Client: The target is a TraR/DksA family transcriptional regulator from Nocardioides.

Target sequence: MPSDVDAHLARLEAARQAQLATLPQSPVDVVAAAHRGAVVRILEQVRAARQRLRAGTYGECAKCGTWIEPARLELRPWLVTCTACAEG

Starting minibinder: SREVREAGQLVARLVRLALASDATEADALRTLRRLQDLLRETEKTDTPVTRAIARILRQGIRIVEEEIRLMRAAR

The predicted pose of the binder on its target:
Amino acid sequence: MPSDVDAHLARLEAARQAQLATLPQSPVDVVAAAHRGAVVRILEQVRAARQRLRAGTYGECAKCGTWIEPARLELRPWLVTCTACAEG
Amino acid sequence: SREVREAGQLVARLVRLALASDATEADALRTLRRLQDLLRETEKTDTPVTRAIARILRQGIRIVEEEIRLMRAAR
């Protein structure tokens, strides 16, 4: 079970790393910058989720400690905060 | 021009919404629909400015479509 989740997160990390490698780093294009920034944020969250899995806290909201809604984790396994604590 | 810059800022905001950590597939689909509607309106007029805005809107559409595909593949 934990190894299945970690394998899934590893695939997601690799996919986002590959995506990021194709995105412009220094354009004045505000749309491209917004895209790259969002991908970086997702990648950071995937990495944090993997660390939390290793530490035994995966699935717990990093802000309030309650369980993150299971349906949200099925769709976005990198989430580290519950709906109430998410700020966008 | 100001109109092109403003279109860029709007599309950038919509991209950030669609790719937000808590965005659902439904949220991303709504954003895609909004971008498609804006493109349809923009294409009613054919000037250098509206062509530039249309290009920006199509850029946003491609980004959000890719994100939706990634959401579906992750399930």

Consultant: Every structure and effect on binding here is a computed estimate, presumably sensible but not measured.

Client: What happens with Ser21→Pro, Glu67→His and Arg75→Gln together?

Consultant: The modelled interface improves, and this mutant becomes the current lead. In the loop after binder helix 1, Ser21 hydrogen-bonds to target Gln45, whereas Pro21 rests against target Arg41 and Gln45 and makes a backbone hydrogen bond to Trp78. His67, in helix 3, gives up a salt bridge to target Arg16, and terminal Gln75 has no lasting contact. Proline may stiffen the loop usefully, but the edits share the credit.

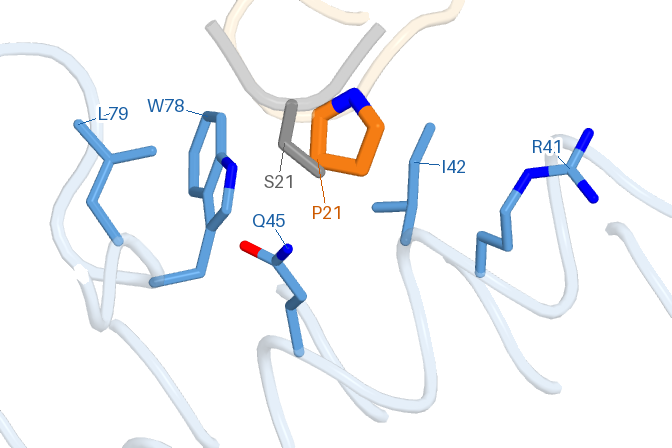
Ser21→Pro near target Arg41, Gln45 and Trp78, with the old side chain gray, the new one orange and target residues blue. The close-ups each come from a single predicted structure, whose polar contacts are dashed; the text counts only contacts that most of the models share.

Client: With those three carried forward, what about Ala23→Thr, Ile63→Lys and Leu70→Phe?

Consultant: That is a large predicted loss. Loop residue 23 still only grazes target Arg76. In helix 3, Lys63 adds target Val31 to isoleucine's contact with His35, and Phe70 spreads from target Arg16 to Ala15 and Gln19. Binder Val15 loses target Ala34. Burying lysine's charge beside a valine could be costly, though no edit is isolated.

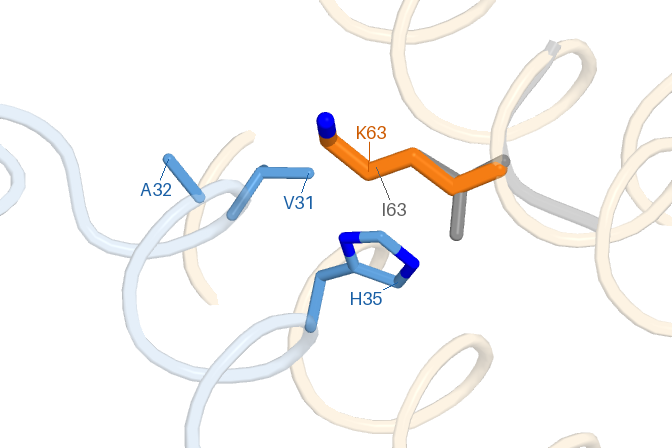
Ile63→Lys beside target Val31, Ala32 and His35.

Client: And Glu66→Lys alone, in helix 3?

Consultant: The modelled interface deteriorates. Glutamate brushes target Gln19 and His35, while lysine finds no stable partner. A positive charge may be unwelcome near this arginine-rich target surface.

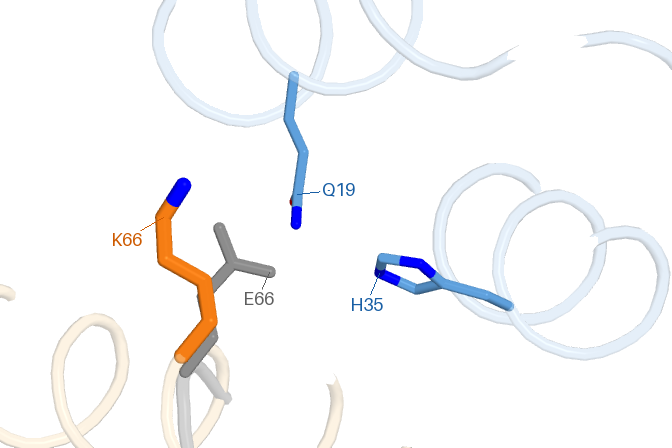
Glu66→Lys with target Gln19 and His35.

Client: How does Ile63→Met fare?

Consultant: The prediction is essentially unchanged, so Ile63 stays. Methionine keeps target His35 and reaches Val31. Binder His67, Leu70 and Ala74 gain contacts, but binder Val15 loses target Ala34. Either hydrophobic side chain seems to suit this spot.

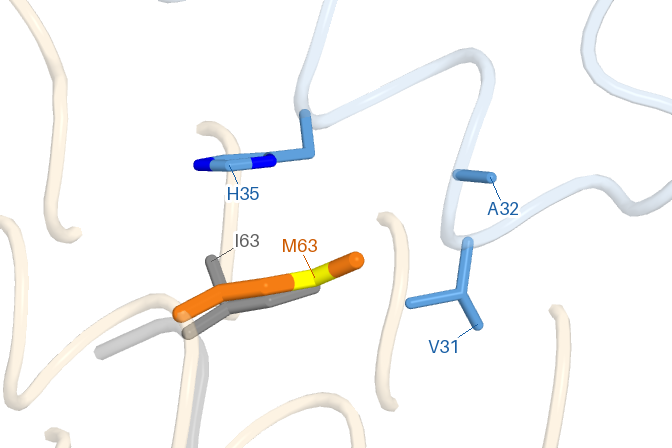
Ile63→Met near target Val31, Ala32 and His35.

Client: Suppose the edits are Pro21→Ser, Leu70→Phe and Gln75→Arg.

Consultant: The modelled interface holds level, and the current lead stands. Ser21 gives up proline's packing and backbone bond, only skimming the target. Phe70 again covers target Ala15, Arg16 and Gln19, Arg75 meets target Leu75, and binder Glu66 and His67 gain hydrogen bonds. These shifts may cancel. Phe70 is evidently tolerable in this company.

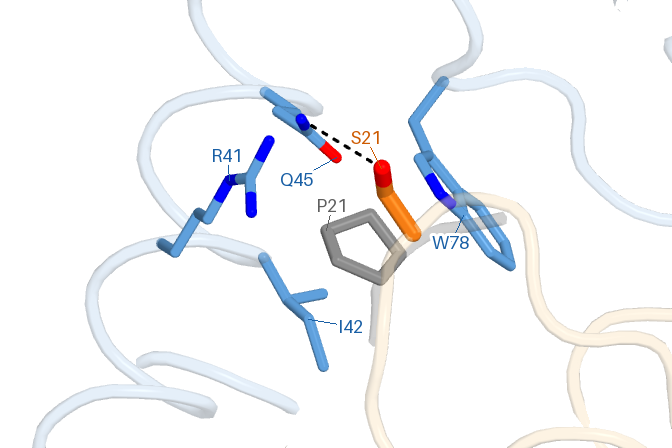
Pro21→Ser with target Arg41, Ile42, Gln45 and Trp78.

Client: What does Ala74→His do, at the end of helix 3?

Consultant: It brings neither a predicted gain nor a loss, and Ala74 remains. Histidine keeps the backbone hydrogen bond to target His8 and adds packing on Leu12, apparently to little benefit.

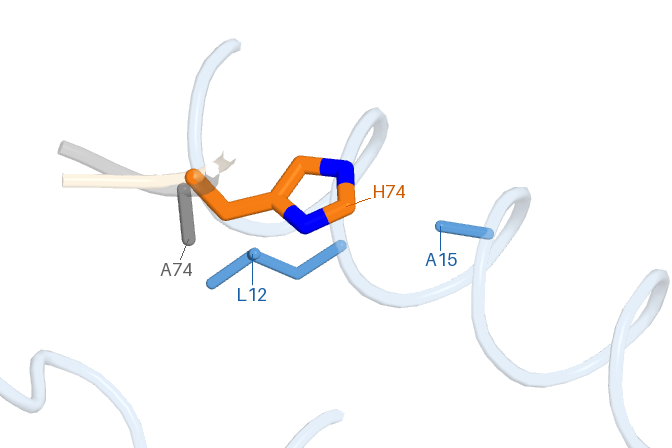
Ala74→His beside target Leu12 and Ala15.

Client: How about Gln9→Met, Leu19→Ile and His67→Lys?

Consultant: The modelled interface deteriorates sharply, and the binder can no longer be placed reliably. In the current lead, helix 1 sets Leu19 against target Ala38 and Gln9 lightly against Val30, while His67 grazes target Arg16 and Ile42. Isoleucine's branching might spoil the fit, or lysine might repel that arginine, but I cannot separate them.

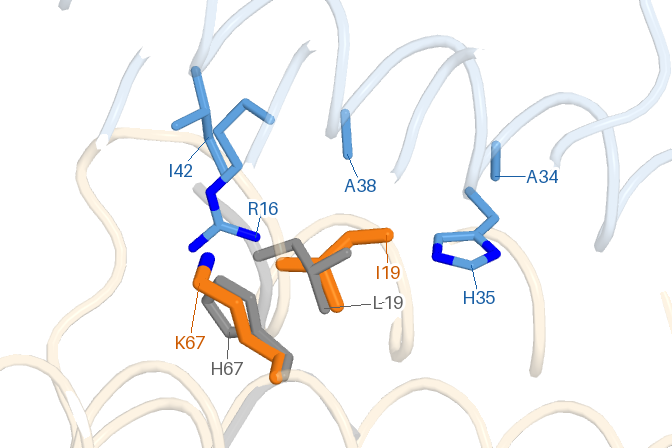
Leu19→Ile and His67→Lys, laid onto the earlier pose, near target Arg16, Ala38 and Ile42.

Client: And Ala12→Phe, in helix 1?

Consultant: A predicted loss. The ring keeps alanine's contact with target Val30 and adds Ala34, and binder His67 bonds to target Arg16, but binder Val15 loses target His35. The bulk probably disturbs the close approach of the helices.

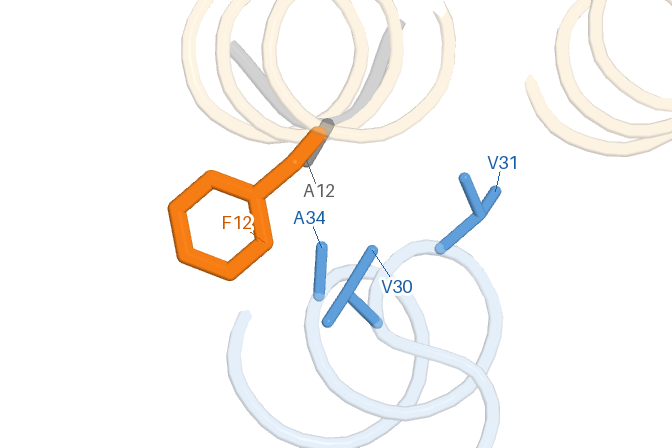
Ala12→Phe against target Val30, Val31 and Ala34.

Client: What comes of Met71→Asn, in helix 3?

Consultant: This gives a predicted gain and becomes the current lead. Methionine has no persistent partner, whereas asparagine hydrogen-bonds to target Arg16. Binder His67 also bonds to that arginine, while binder Glu66 bonds to target Gln19 and binder Leu70 packs against it. A short hydrogen-bond acceptor plausibly suits the arginine and helps seat the helix.

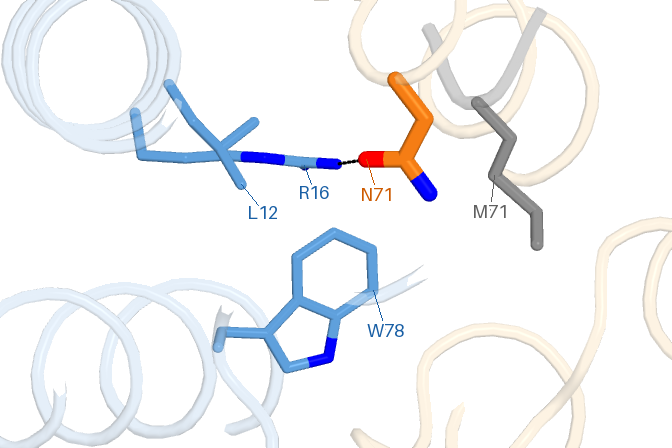
Met71→Asn with target Leu12, Arg16 and Trp78.

Client: From that design, what about Leu19→Trp, Ala23→Trp and Asn71→Val?

Consultant: The predicted loss is severe, with no trustworthy pose. Valine cannot make asparagine's bond to target Arg16. The tryptophans replace a leucine resting on target Ala38 and an alanine just reaching target Arg76, so crowding is also possible.

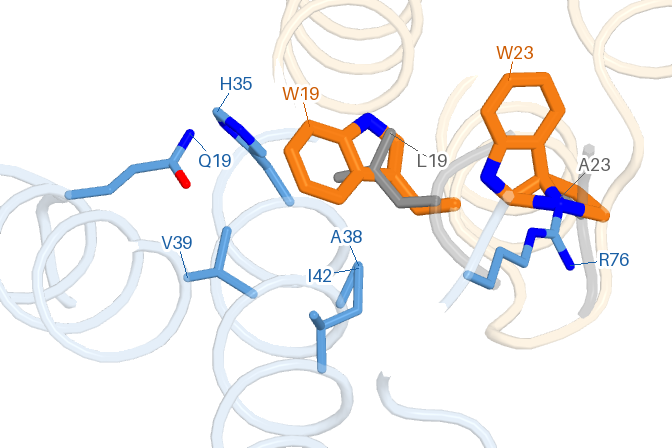
Leu19→Trp and Ala23→Trp among target residues including Ala38, Ile42 and Arg76.

Client: Does Gln59→Arg, in helix 3, change things?

Consultant: The modelled interface is about as good as before, so Gln59 stays. A hydrogen bond to target Asp29 becomes a salt bridge, and packing on Val31 persists. Binder Gln75 gains target His8 while binder Pro21 loses target Arg41. An exposed salt bridge may offer little over a neutral bond, since water competes for both charges.

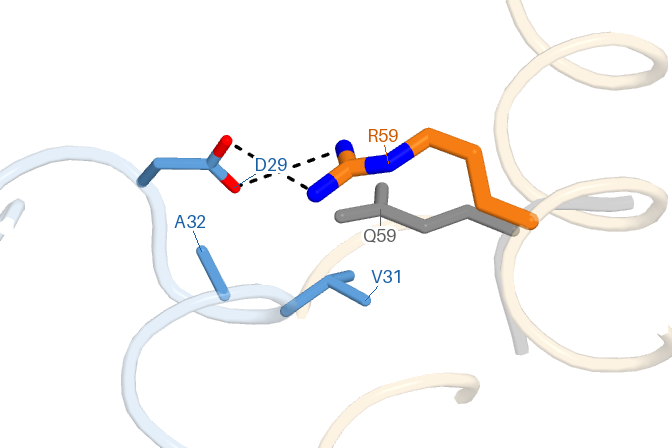
Gln59→Arg near target Asp29, Val31 and Ala32.

Client: What about Glu66→Phe, Leu70→Tyr and Ala74→Gly?

Consultant: The modelled interface deteriorates badly. Phe66 cannot hydrogen-bond to target Gln19. Tyr70 bonds to target Ala15's backbone and keeps Arg16, but loses Gln19. Gly74 gives up alanine's backbone bond to target Arg11 and most packing there and on Leu12. Binder Asp22 and His67 lose bonds too. Glycine may also loosen the helix end, though the blame cannot be divided.

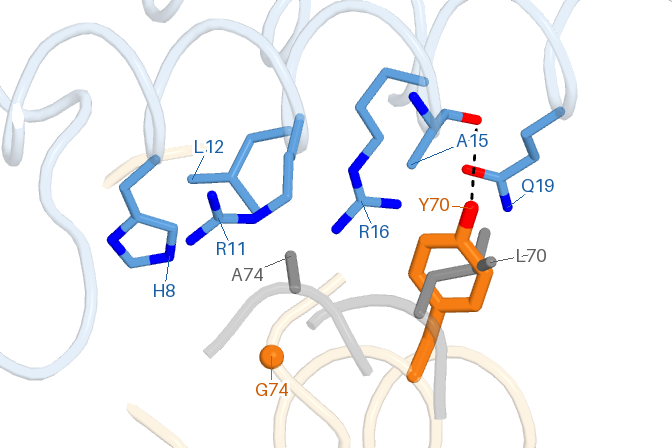
Leu70→Tyr and Ala74→Gly near target Arg11, Leu12, Ala15, Arg16 and Gln19.

Client: And Ala74→Asp by itself?

Consultant: The result is a predicted loss. Aspartate forms a salt bridge with target Arg16 and keeps Leu12, but its backbone bond moves from target Arg11 to His8. Binder Asp22, Glu66 and His67 lose their bonds to target Arg76, Gln19 and Arg16, respectively. The new bridge seems to cost more than it supplies.

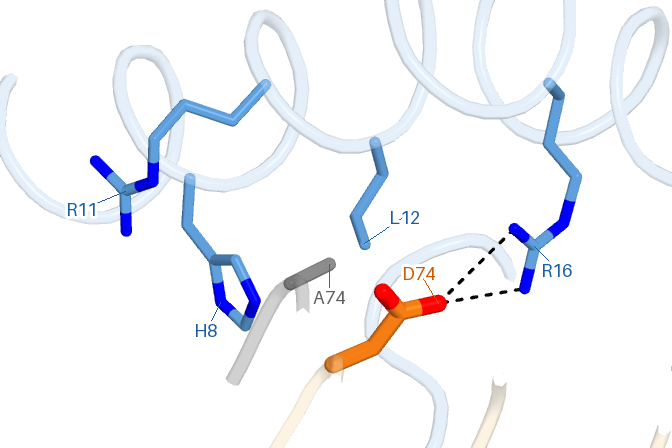
Ala74→Asp with target His8, Arg11, Leu12 and Arg16.

Client: What if the binder's own helix 1 takes Arg16→Gly?

Consultant: The modelled interface is little affected, and the current lead is kept. Packing on target Ala34 disappears at this position, while binder Gln75 picks up target His8. This arginine appears dispensable.

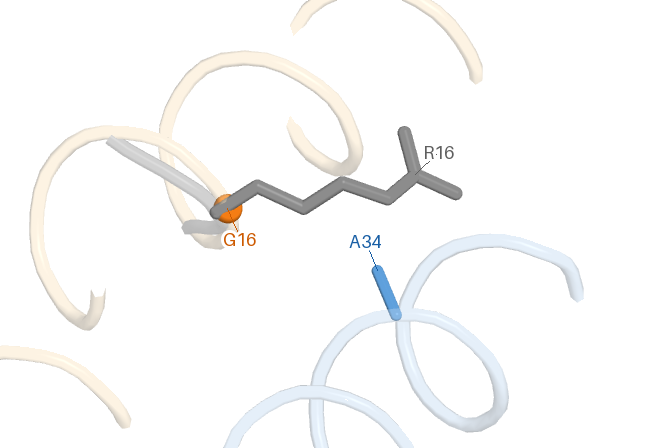
Binder Arg16→Gly opposite target Ala34.

Client: How does Ala74→Val compare?

Consultant: It makes the modelled interface deteriorate. Valine retains target Leu12 but loses both the packing and the backbone bond at Arg11, and binder Glu66 lets go of target Gln19. Size alone is an unlikely cause, since histidine is tolerated in the earlier lead. Valine and aspartate both favor helices less than alanine does, which may matter.

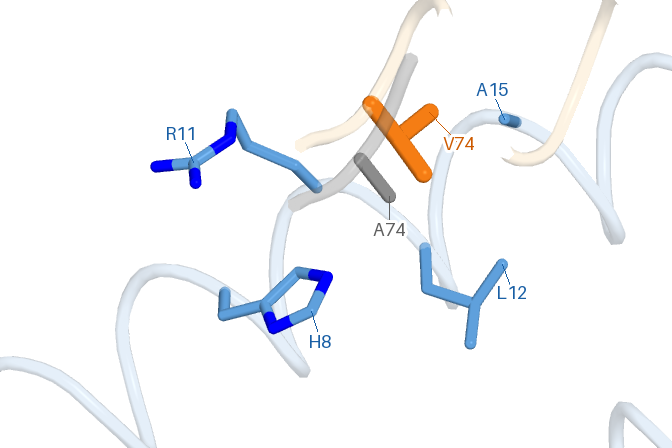
Ala74→Val beside target His8, Arg11, Leu12 and Ala15.

Client: And Gln9→Asn, Leu19→Lys and Gln59→Asn?

Consultant: A heavy predicted loss, leaving the binding position uncertain. Lysine puts a charge where leucine meets target Ala38, and the shorter Asn59 may fall short of target Asp29. Gln9 has only a faint contact with target Val30 to lose. Every mutant so far without a reliable pose alters Leu19, which suggests it matters, although it never changes alone.

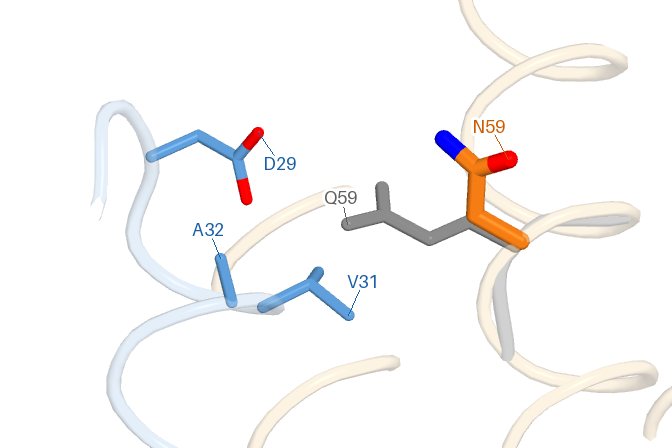
Gln59→Asn, laid onto the earlier pose, near target Asp29, Val31 and Ala32.

Client: What follows from His67→Asn, Asn71→Met and Gln75→Arg?

Consultant: Here the modelled interface deteriorates. Asn67 preserves the hydrogen bond to target Arg16, but Met71 merely brushes that residue, and Arg75 loses glutamine's light touch on target His8 and Arg11. Binder Glu66 releases target Gln19, and binder Ala74 releases target Arg11. This fits the earlier single-edit evidence for Asn71.

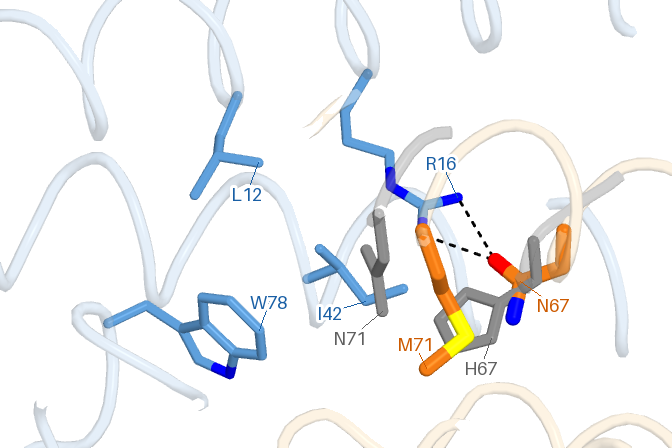
His67→Asn and Asn71→Met around target Leu12, Arg16, Ile42 and Trp78.

Client: Which design comes out best overall?

Consultant: The one carrying Ser21→Pro, Glu67→His, Met71→Asn and Arg75→Gln. It shows a large predicted gain over the start, with a confidently modelled interface.

Final sequence: SREVREAGQLVARLVRLALAPDATEADALRTLRRLQDLLRETEKTDTPVTRAIARILRQGIRIVEEHIRLNRAAQ

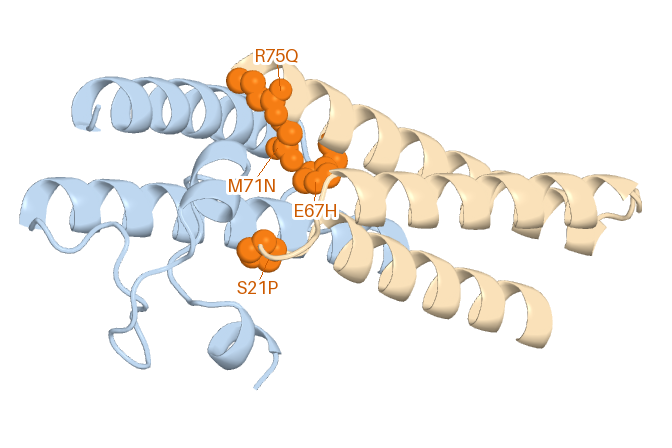
The final complex, with the target pale blue, the binder pale orange and side chains that differ from the start as orange spheres.

Client: So what does this target want from a binder?

Consultant: The predictions favor a close hydrophobic fit along binder helix 1, with Val11, a small Ala12, Val15 and Leu19 covering target Val30, Val31, Ala34 and Ala38. In the binder loop, Pro21 packs on target Arg41 and Gln45, and the backbone at 21 and 22 bonds to target Trp78 and Arg76, though proline's own contribution is unproven.

Along binder helix 3, they favor a hydrogen-bond donor at 59 for target Asp29 and a hydrophobic residue at 63 for His35. Binder Glu66, His67 and especially Asn71 supply polar partners for target Gln19 and Arg16, with binder Leu70 packed against both. Binder Ala74 sits against target Arg11 and Leu12.

They disfavor phenylalanine at binder position 12, lysine at 66, and valine or aspartate at 74. Replacing Leu19 or putting lysine at 63 or 67 looks risky, on evidence from combined edits only. An extra contact or salt bridge brings no assured predicted gain, particularly when neighboring contacts are lost.